Design review of a minibinder against a Campylobacterales PDDEXK-like protein

The target was a putative exodeoxyribonuclease 8 PDDEXK-like domain-containing protein from Campylobacterales, possibly a single domain of it: MTNAEYHAAEGISASDFRLLEKSPLHYEHKELFKLEGPQFNLGTLVHKMVLEPDTLGDEFVKEDFEGCELNKNSKAYKEANALFLEECQGKTVVPVNVWEQAEAMARNVMAIAGGLLQGGKAEQSIFADDKLYEVRRKCRPDYYRPDLGIVIDLKTTADGSERGFAKSLYQYRYHRQAAWYLDTMQMAGHNAETFIFITVETSKPYMVDIWEIEPLSIEAGRENYNTLLAQYHNYKTKGVANIVKPISIPDWGFKEE

The starting binder had 63 residues in three helices: MFEELDRLKEELSEAARRYEEAEAAGDKKAAARLLEEIVDLARQIRSNPLFGEWHAERKRRRQ

Computed backbone of the complex, before any changes:
Amino acid sequence: MTNAEYHAAEGISASDFRLLEKSPLHYEHKELFKLEGPQFNLGTLVHKMVLEPDTLGDEFVKEDFEGCELNKNSKAYKEANALFLEECQGKTVVPVNVWEQAEAMARNVMAIAGGLLQGGKAEQSIFADDKLYEVRRKCRPDYYRPDLGIVIDLKTTADGSERGFAKSLYQYRYHRQAAWYLDTMQMAGHNAETFIFITVETSKPYMVDIWEIEPLSIEAGRENYNTLLAQYHNYKTKGVANIVKPISIPDWGFKEE
Amino acid sequence: MFEELDRLKEELSEAARRYEEAEAAGDKKAAARLLEEIVDLARQIRSNPLFGEWHAERKRRRQ
């Protein structure tokens, strides 16, 4: 199953909880909140280089063509660029310096963590039916080692230090993602016992580290997503009523000045 | 016996709640400060010599 097919498939993914936090209604209209626009994503390129190098050329092309060094206002450049873009239709064009950055990051990931990224499955789409909340679940782990019971997620980060990644882990709800993946995979019958993050910094020297998320953090993530699923289930089963809801100023609005 | 860990956990829960409020209000300075506090509290809990026993006891109470 391709990545596009996975995203189009029915099921709640880990990233959908951002909308569920806002409300069940926002999640049900998630098509209104899709990211739009031409987005080069360094992380996406590094993921592809590390996890699926054989199909890299199907999605990405380096902006390195005969004439690319010419003056961009010149006729010669415009003609060369137009030919290049025609040949690259359907692919993301990446500047040479960014491509080289991604290659350096990917080399460091493979040098430090390549042993973990062997003997398993990359980008496997996994689905499960959650009978308690009456939803379909989905997840797509970056890498899965069924022999070791390990789920692996590659993160590009500006700050790969212990403190920096601890902040990112909480801020971006990666602990919720980890809980969702482990639980969804187990629900689908997979041996998914341990969640590991591989981090690579986006700036030189492109430091790589390997982190096992701790049980307390997994528990916090699980509590968070279960609360949101329970709220969504209540929304679906009890319908919309015109119920007056209490609202107050935030706690900091009650604090002494 | 677990008084310090219980207190730290309560502080962590409160910091997490205030962080969510700051994010919702768009208060980037408060959110950044609270994120630092959350990380510091989590580190203090994890580094406590009694963490293993405390965590096991909490799991038993949930069962």

The site was a largely helical surface of mixed charge. Binder helices 1 and 2 lay around the target's Tyr170, setting acidic side chains against its Arg163, Lys167 and Arg173, while binder arginines met its Glu214, Glu219, Glu223 and Asp251. All structures were computer models, and all binding effects were predicted from them rather than measured.

Each variant was built on the template, the best design up to that point. Residues with three-digit numbers belong to the target, and the others to the binder unless stated.

Relative to the starting template, Val39Met weakened the predicted association and was dropped. On helix 2, Val39 had rested against Arg163, Ala166 and Lys167. The variant could not be placed reliably, so crowding by the longer methionine in this binding orientation was only a possible cause.

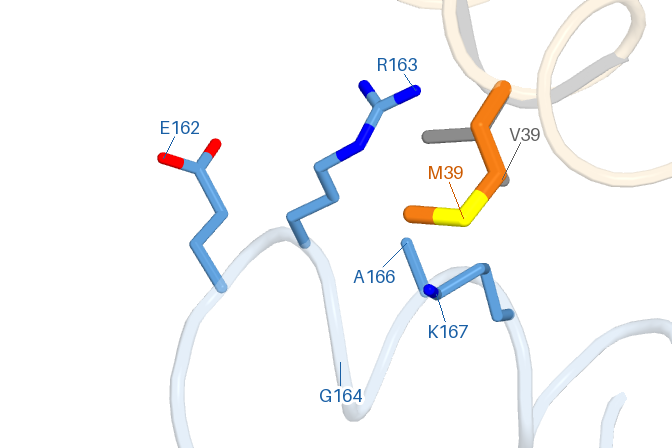
Val39Met laid onto the earlier pose near Arg163, Ala166 and Lys167, with the old side chain gray, the new one orange and target residues blue. These views use one predicted model apiece and draw its polar contacts as dashes; the text counts only contacts that most of the models share.

The models suggested that Ala16Arg + Asp40Glu loosened binding, and the template stood. Ala16 on helix 1 had grazed Tyr170, while Asp40 on helix 2 had formed a salt bridge with Arg163. Arginine may have been too bulky beside the tyrosine, but no dependable pose emerged and neither swap was tested alone.

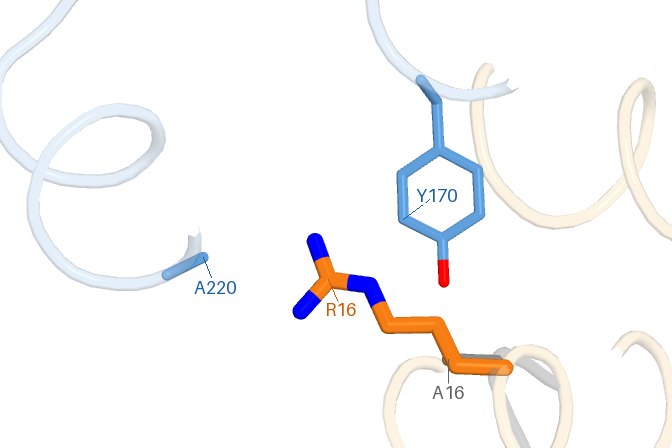
Ala16Arg laid onto the earlier pose, with the target's Tyr170 and Ala220.

Lys9Phe + Glu20Asp was predicted to be the stronger binder and became the template. On helix 1, the shorter Asp20 kept the salt bridge to Arg173, and position 9 made no lasting contact before or after. On helix 3, His55 gained a hydrogen bond to Glu219 as Arg62 lost its bridge there. These contacts did not reveal which swap helped.

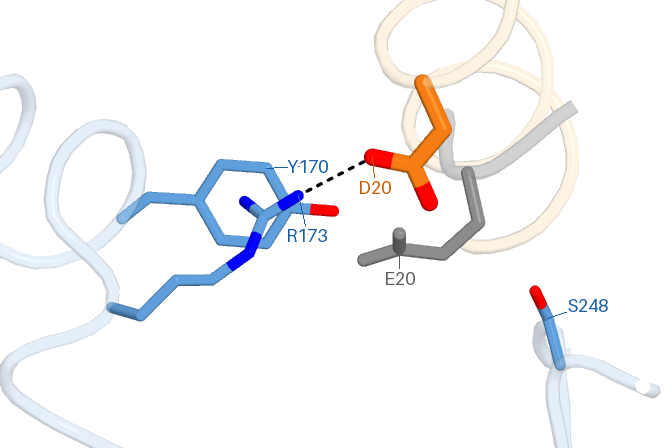
Glu20Asp with the target's Tyr170, Arg173 and Ser248.

Glu36Asp strengthened the computed association and was carried forward. This helix 2 position still paired with Arg163 and Lys167, although it no longer lay against the lysine. The shorter side chain may have held the same charge pairing with less flexibility to give up.

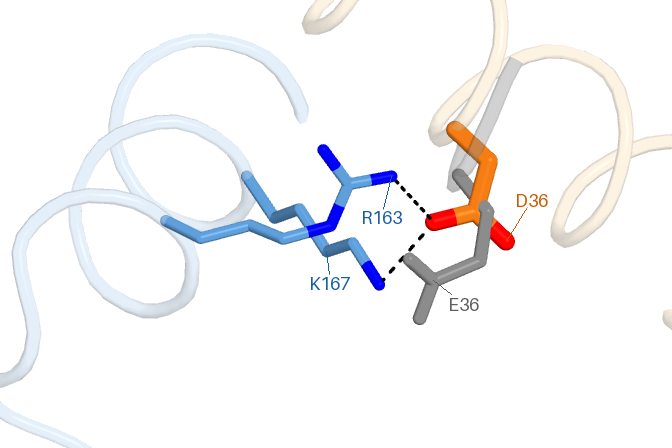
Glu36Asp with the target's Arg163 and Lys167.

In the models, Ala16Gly + Ile38Met greatly loosened binding and was rejected. Both positions had faced Tyr170, with Ile38 on helix 2 making the firmer contact. Glycine and methionine both add flexibility, which this arrangement may not have tolerated, but the variant gave no trustworthy pose to inspect.

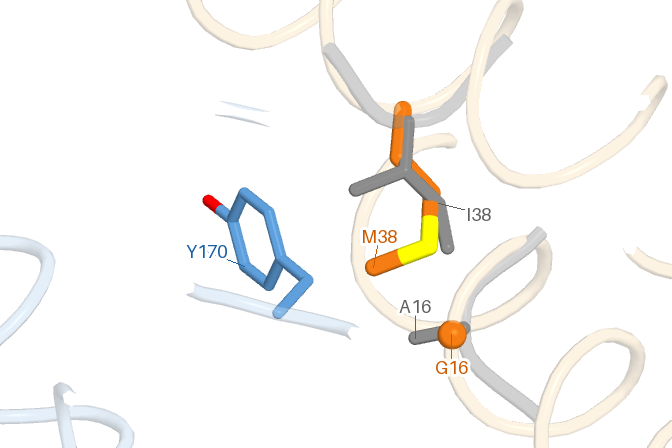
Ile38Met and Ala16Gly beside the target's Tyr170.

Glu23Arg + His55Tyr was expected to bind about as well as the template, which stayed. Glu23 on helix 1 had bridged to the target's Arg18 and Arg173, whereas arginine hydrogen-bonded to the Gln171 backbone and brought a like charge near Arg173. Tyr55 kept histidine's contacts with Pro215 and Glu219 and added Leu216. Better packing may have offset poorer charge matching.

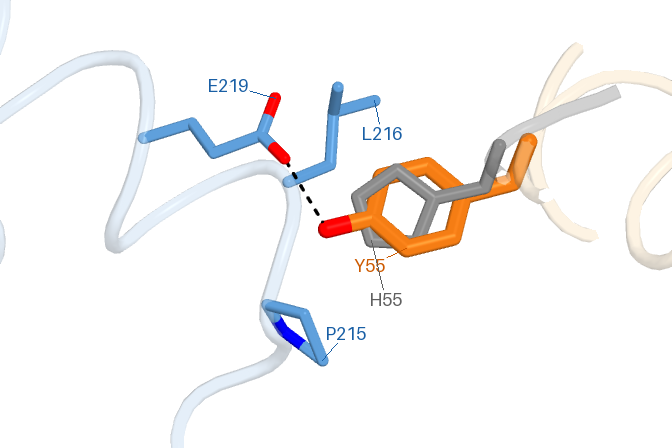
His55Tyr with the target's Pro215, Leu216 and Glu219.

His55Lys alone weakened the predicted association and was set aside. Lysine touched Leu216 but gave up the ring's packing against Pro215 and Glu219, along with the hydrogen bond to Glu219. A new salt bridge from Arg46 to Glu162 apparently did not compensate in this template.

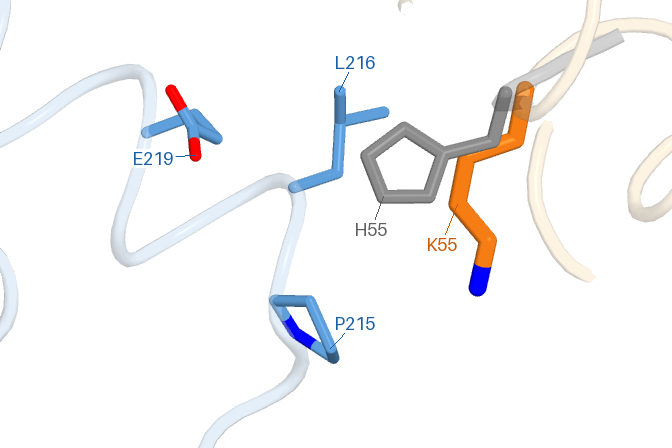
His55Lys with the target's Pro215, Leu216 and Glu219.

The modeled complex suggested that Leu35Phe left binding about the same, and it was not adopted. Leu35 on helix 2 had nestled against Lys167, Tyr170 and Gln171, but phenylalanine found no steady partner. The binder shifted, losing the bridges from Arg17 to Asp251 and Glu23 to Arg173, while Phe9 settled onto Leu216, Glu219 and Ala220. The exchange seemed roughly even.

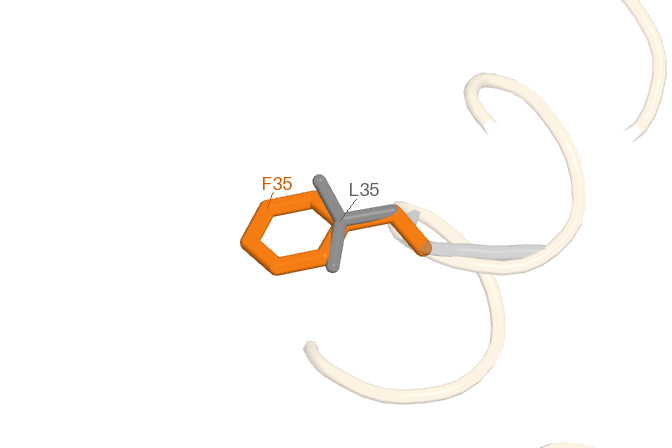
Leu35Phe with the old binder laid onto the new pose and no target residue close enough to draw.

Asp20Glu + Asp36Glu + Val39Ile was predicted to be a far weaker binder and was discarded. It lengthened the acids paired with Arg173, Arg163 and Lys167, enlarged the residue over Ala166, and yielded no reliable pose. Undoing the helpful Glu36Asp probably contributed, though the other swaps' shares were unknown.

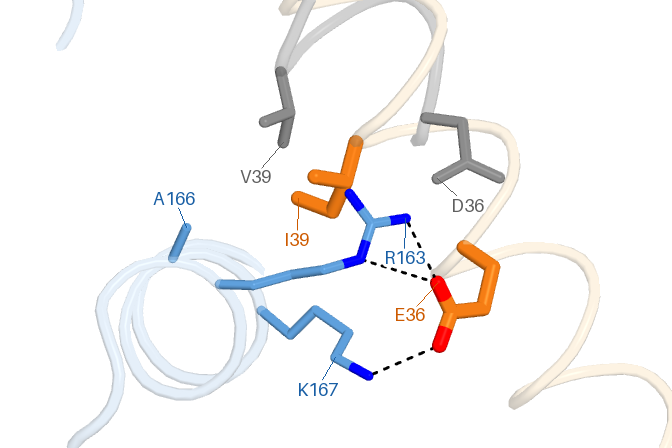
Val39Ile and Asp36Glu with the target's Arg163, Ala166 and Lys167.

Ala16Gly + Leu35Ile + Arg43Lys sharply weakened the computed association, leaving the template in place. Ala16 and Leu35 had bordered Tyr170, and Arg43 on helix 2 had only brushed Glu162 and Arg163. Glycine and isoleucine favor helices less than the residues they replaced, but without a credible pose the cause remained open.

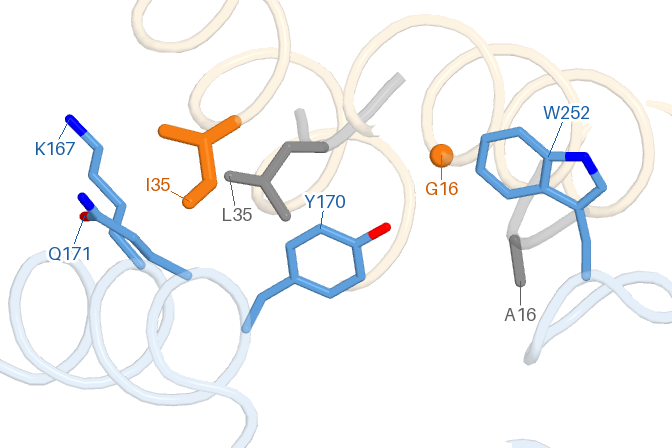
Leu35Ile and Ala16Gly with the target's Lys167, Tyr170, Gln171 and Trp252.

The modeled complex suggested that Ser13Ile + Val39Met + Ile45Gly greatly tightened binding, and it became the template. On helix 1, Ile13 reached Ala220 where serine had made no steady contact. Met39 lay against Glu162 and Ala166, leaving valine's contacts with Arg163 and Lys167, while position 45 on helix 2 still only skimmed Leu216. The binder shifted, bringing Phe9 onto Leu216, Glu219 and Ala220, taking Tyr19 and Leu35 off Tyr170, and parting Glu23 from Arg173. Since Val39Met alone had hurt, its companions probably allowed an orientation with room for it.

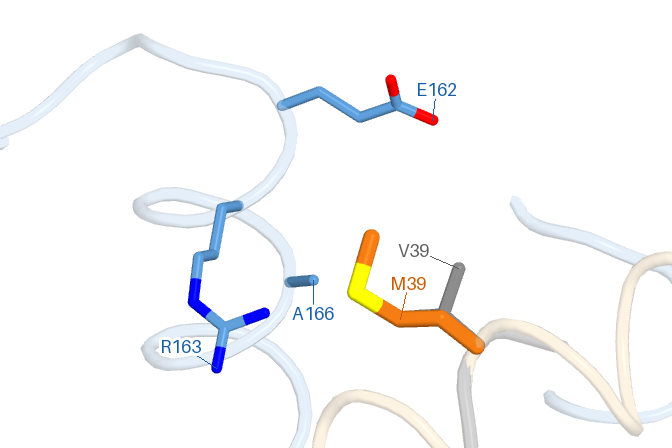
Val39Met with the target's Glu162, Arg163 and Ala166, the old binder laid onto the new pose.

Glu21Asp + Glu23Trp + Arg58Gly was expected to be a much weaker binder and was dropped. On helix 1, Glu21 had touched Pro250 near the like-charged Asp251, and Glu23 had hardly reached Lys167. Arg58 on helix 3 had bridged to Glu219 and Glu223, so its removal was a plausible cause, although the variant could not be positioned with confidence.

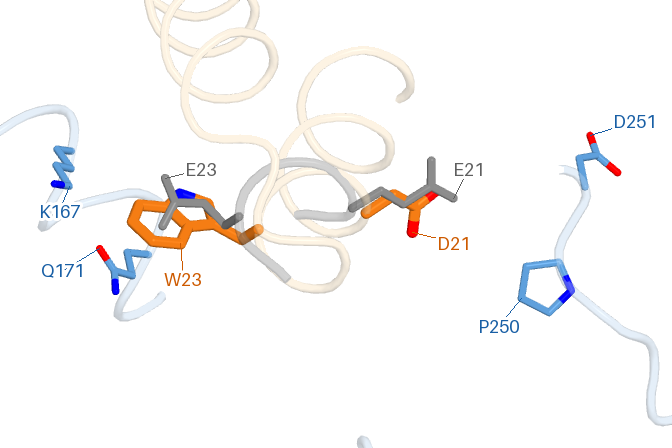
Glu21Asp and Glu23Trp with the target's Lys167, Gln171, Pro250 and Asp251.

Ile13Leu + Ala16Gly strengthened the predicted association and was kept. Leucine preserved the contact with Ala220, position 16 had no steady partner either way, and Leu8 on helix 1 gained a contact with Leu216. Leucine may have seated the helix better, but its effect was not isolated. Gly16, present in two earlier losers, was at least tolerated here.

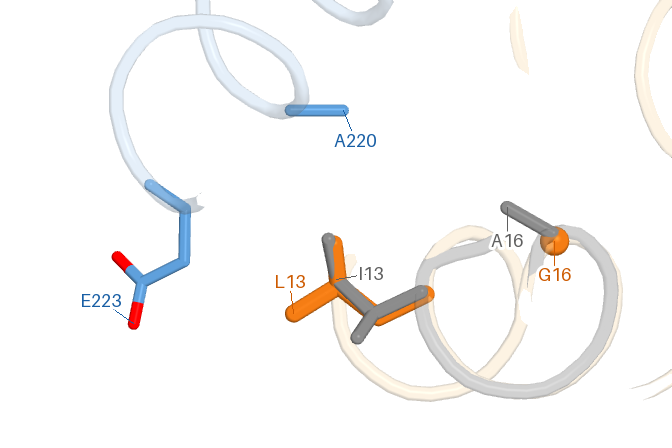
Ile13Leu and Ala16Gly with the target's Ala220 and Glu223.

In the modeled complex, Arg46Lys + Phe51Met + Arg58Tyr greatly loosened binding and was rejected. Lys46 on helix 2 still touched Glu214 but lost the salt bridge, and Tyr58 replaced the bridges to Glu219 and Glu223 with a hydrogen bond to Glu223. Met51 on helix 3 stayed on Pro215 and Leu216, while Leu8 left Leu216. Lost charge pairing probably outweighed new contacts from Leu13 and His55.

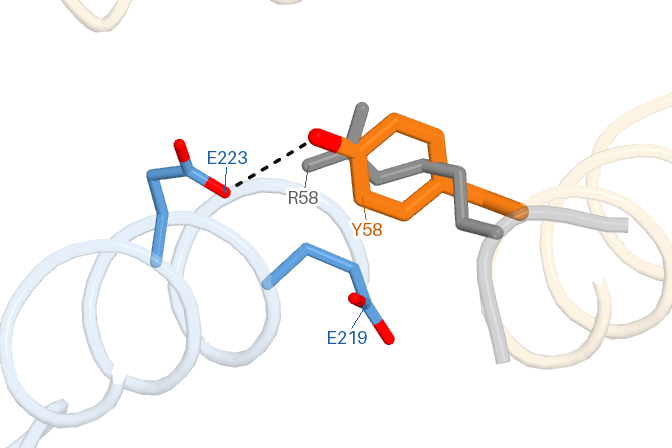
Arg58Tyr with the target's Glu219 and Glu223.

Ile38Met + His55Lys was predicted to be the stronger binder and became the template. Met38 remained against Tyr170, which gained packing from Tyr19 and hydrogen bonds from Asp20 and the Gly16 backbone. Lys55 traded histidine's hydrogen bond to Arg222 for a like charge beside it, so the closer fit around Tyr170 was the likelier benefit. Both swaps had appeared in losing variants before the binder shifted, and neither could be credited alone.

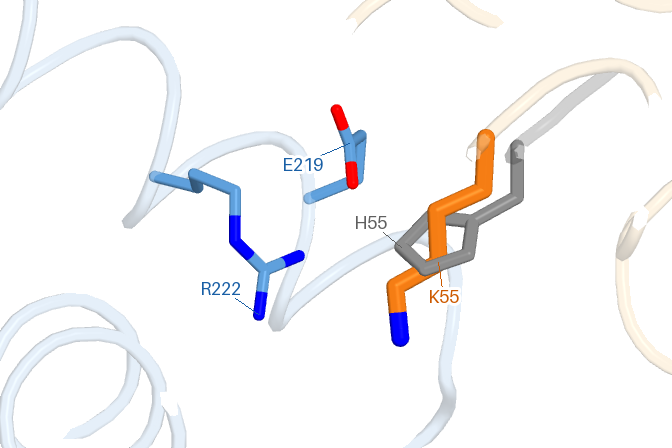
His55Lys with the target's Glu219 and Arg222.

Gly16Ala + Phe51Tyr did not appreciably alter the computed association, and the template stayed. Alanine kept the backbone hydrogen bond to Tyr170 and added packing there. Tyr51 held on to Pro215 and hydrogen-bonded to its backbone, but both it and Phe9 lost Leu216. Gains and losses appeared to cancel.

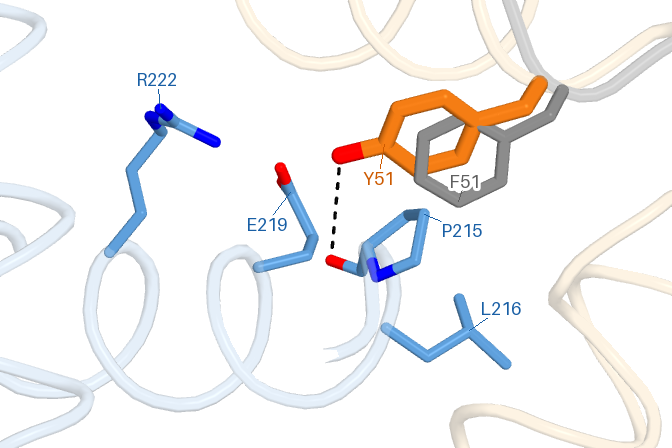
Phe51Tyr with the target's Pro215, Leu216, Glu219 and Arg222.

The modeled complex suggested that Leu8Val + Met39Arg left binding essentially unchanged, so it was not adopted. The shorter valine scarcely reached Leu216. Arg39 stayed over Ala166 and formed a salt bridge with Glu162, but sat near the positive Arg163, while Leu35 lost Arg163 and Ala166. Repulsion and lost packing may have absorbed the bridge's benefit.

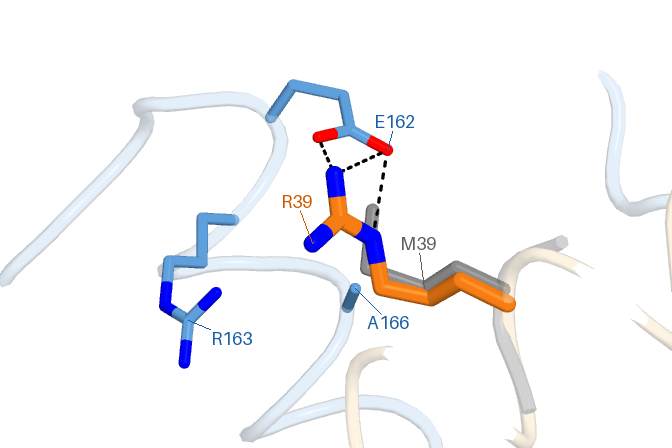
Met39Arg with the target's Glu162, Arg163 and Ala166.

The best design carried Lys9Phe + Ser13Leu + Ala16Gly + Glu20Asp + Glu36Asp + Ile38Met + Val39Met + Ile45Gly + His55Lys. It had a confidently modeled interface and was predicted to bind far better than the start.

Its sequence was: MFEELDRLFEELLEAGRRYDEAEAAGDKKAAARLLDEMMDLARQGRSNPLFGEWKAERKRRRQ

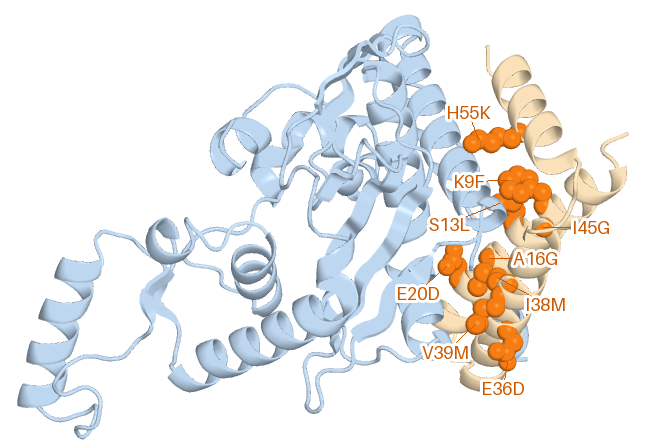
The final complex, with the target pale blue, the binder pale orange and side chains that differ from the start as orange spheres.

The predictions favored a binder that covered the target's Pro215, Leu216 and Ala220 with hydrophobic side chains, here Leu8, Phe9, Leu12, Leu13, Phe51 and Trp54. Around Tyr170 they favored a small residue at 16 with packing from Tyr19 and Met38, and over Ala166, Leu35 and a long side chain at 39. The preferred charges were short acids at 20 and 36, facing Arg173 and Arg163, and arginines at 46 and 58, facing Glu214, Glu219 and Glu223.

The predictions argued against replacing those arginines, lengthening the acids or putting bulk at 16, though most of that evidence came from combined swaps. They also argued against judging a swap on one template only, since Gly16, Met38, Met39 and Lys55 all appeared in losing variants before joining winning ones in the shifted pose.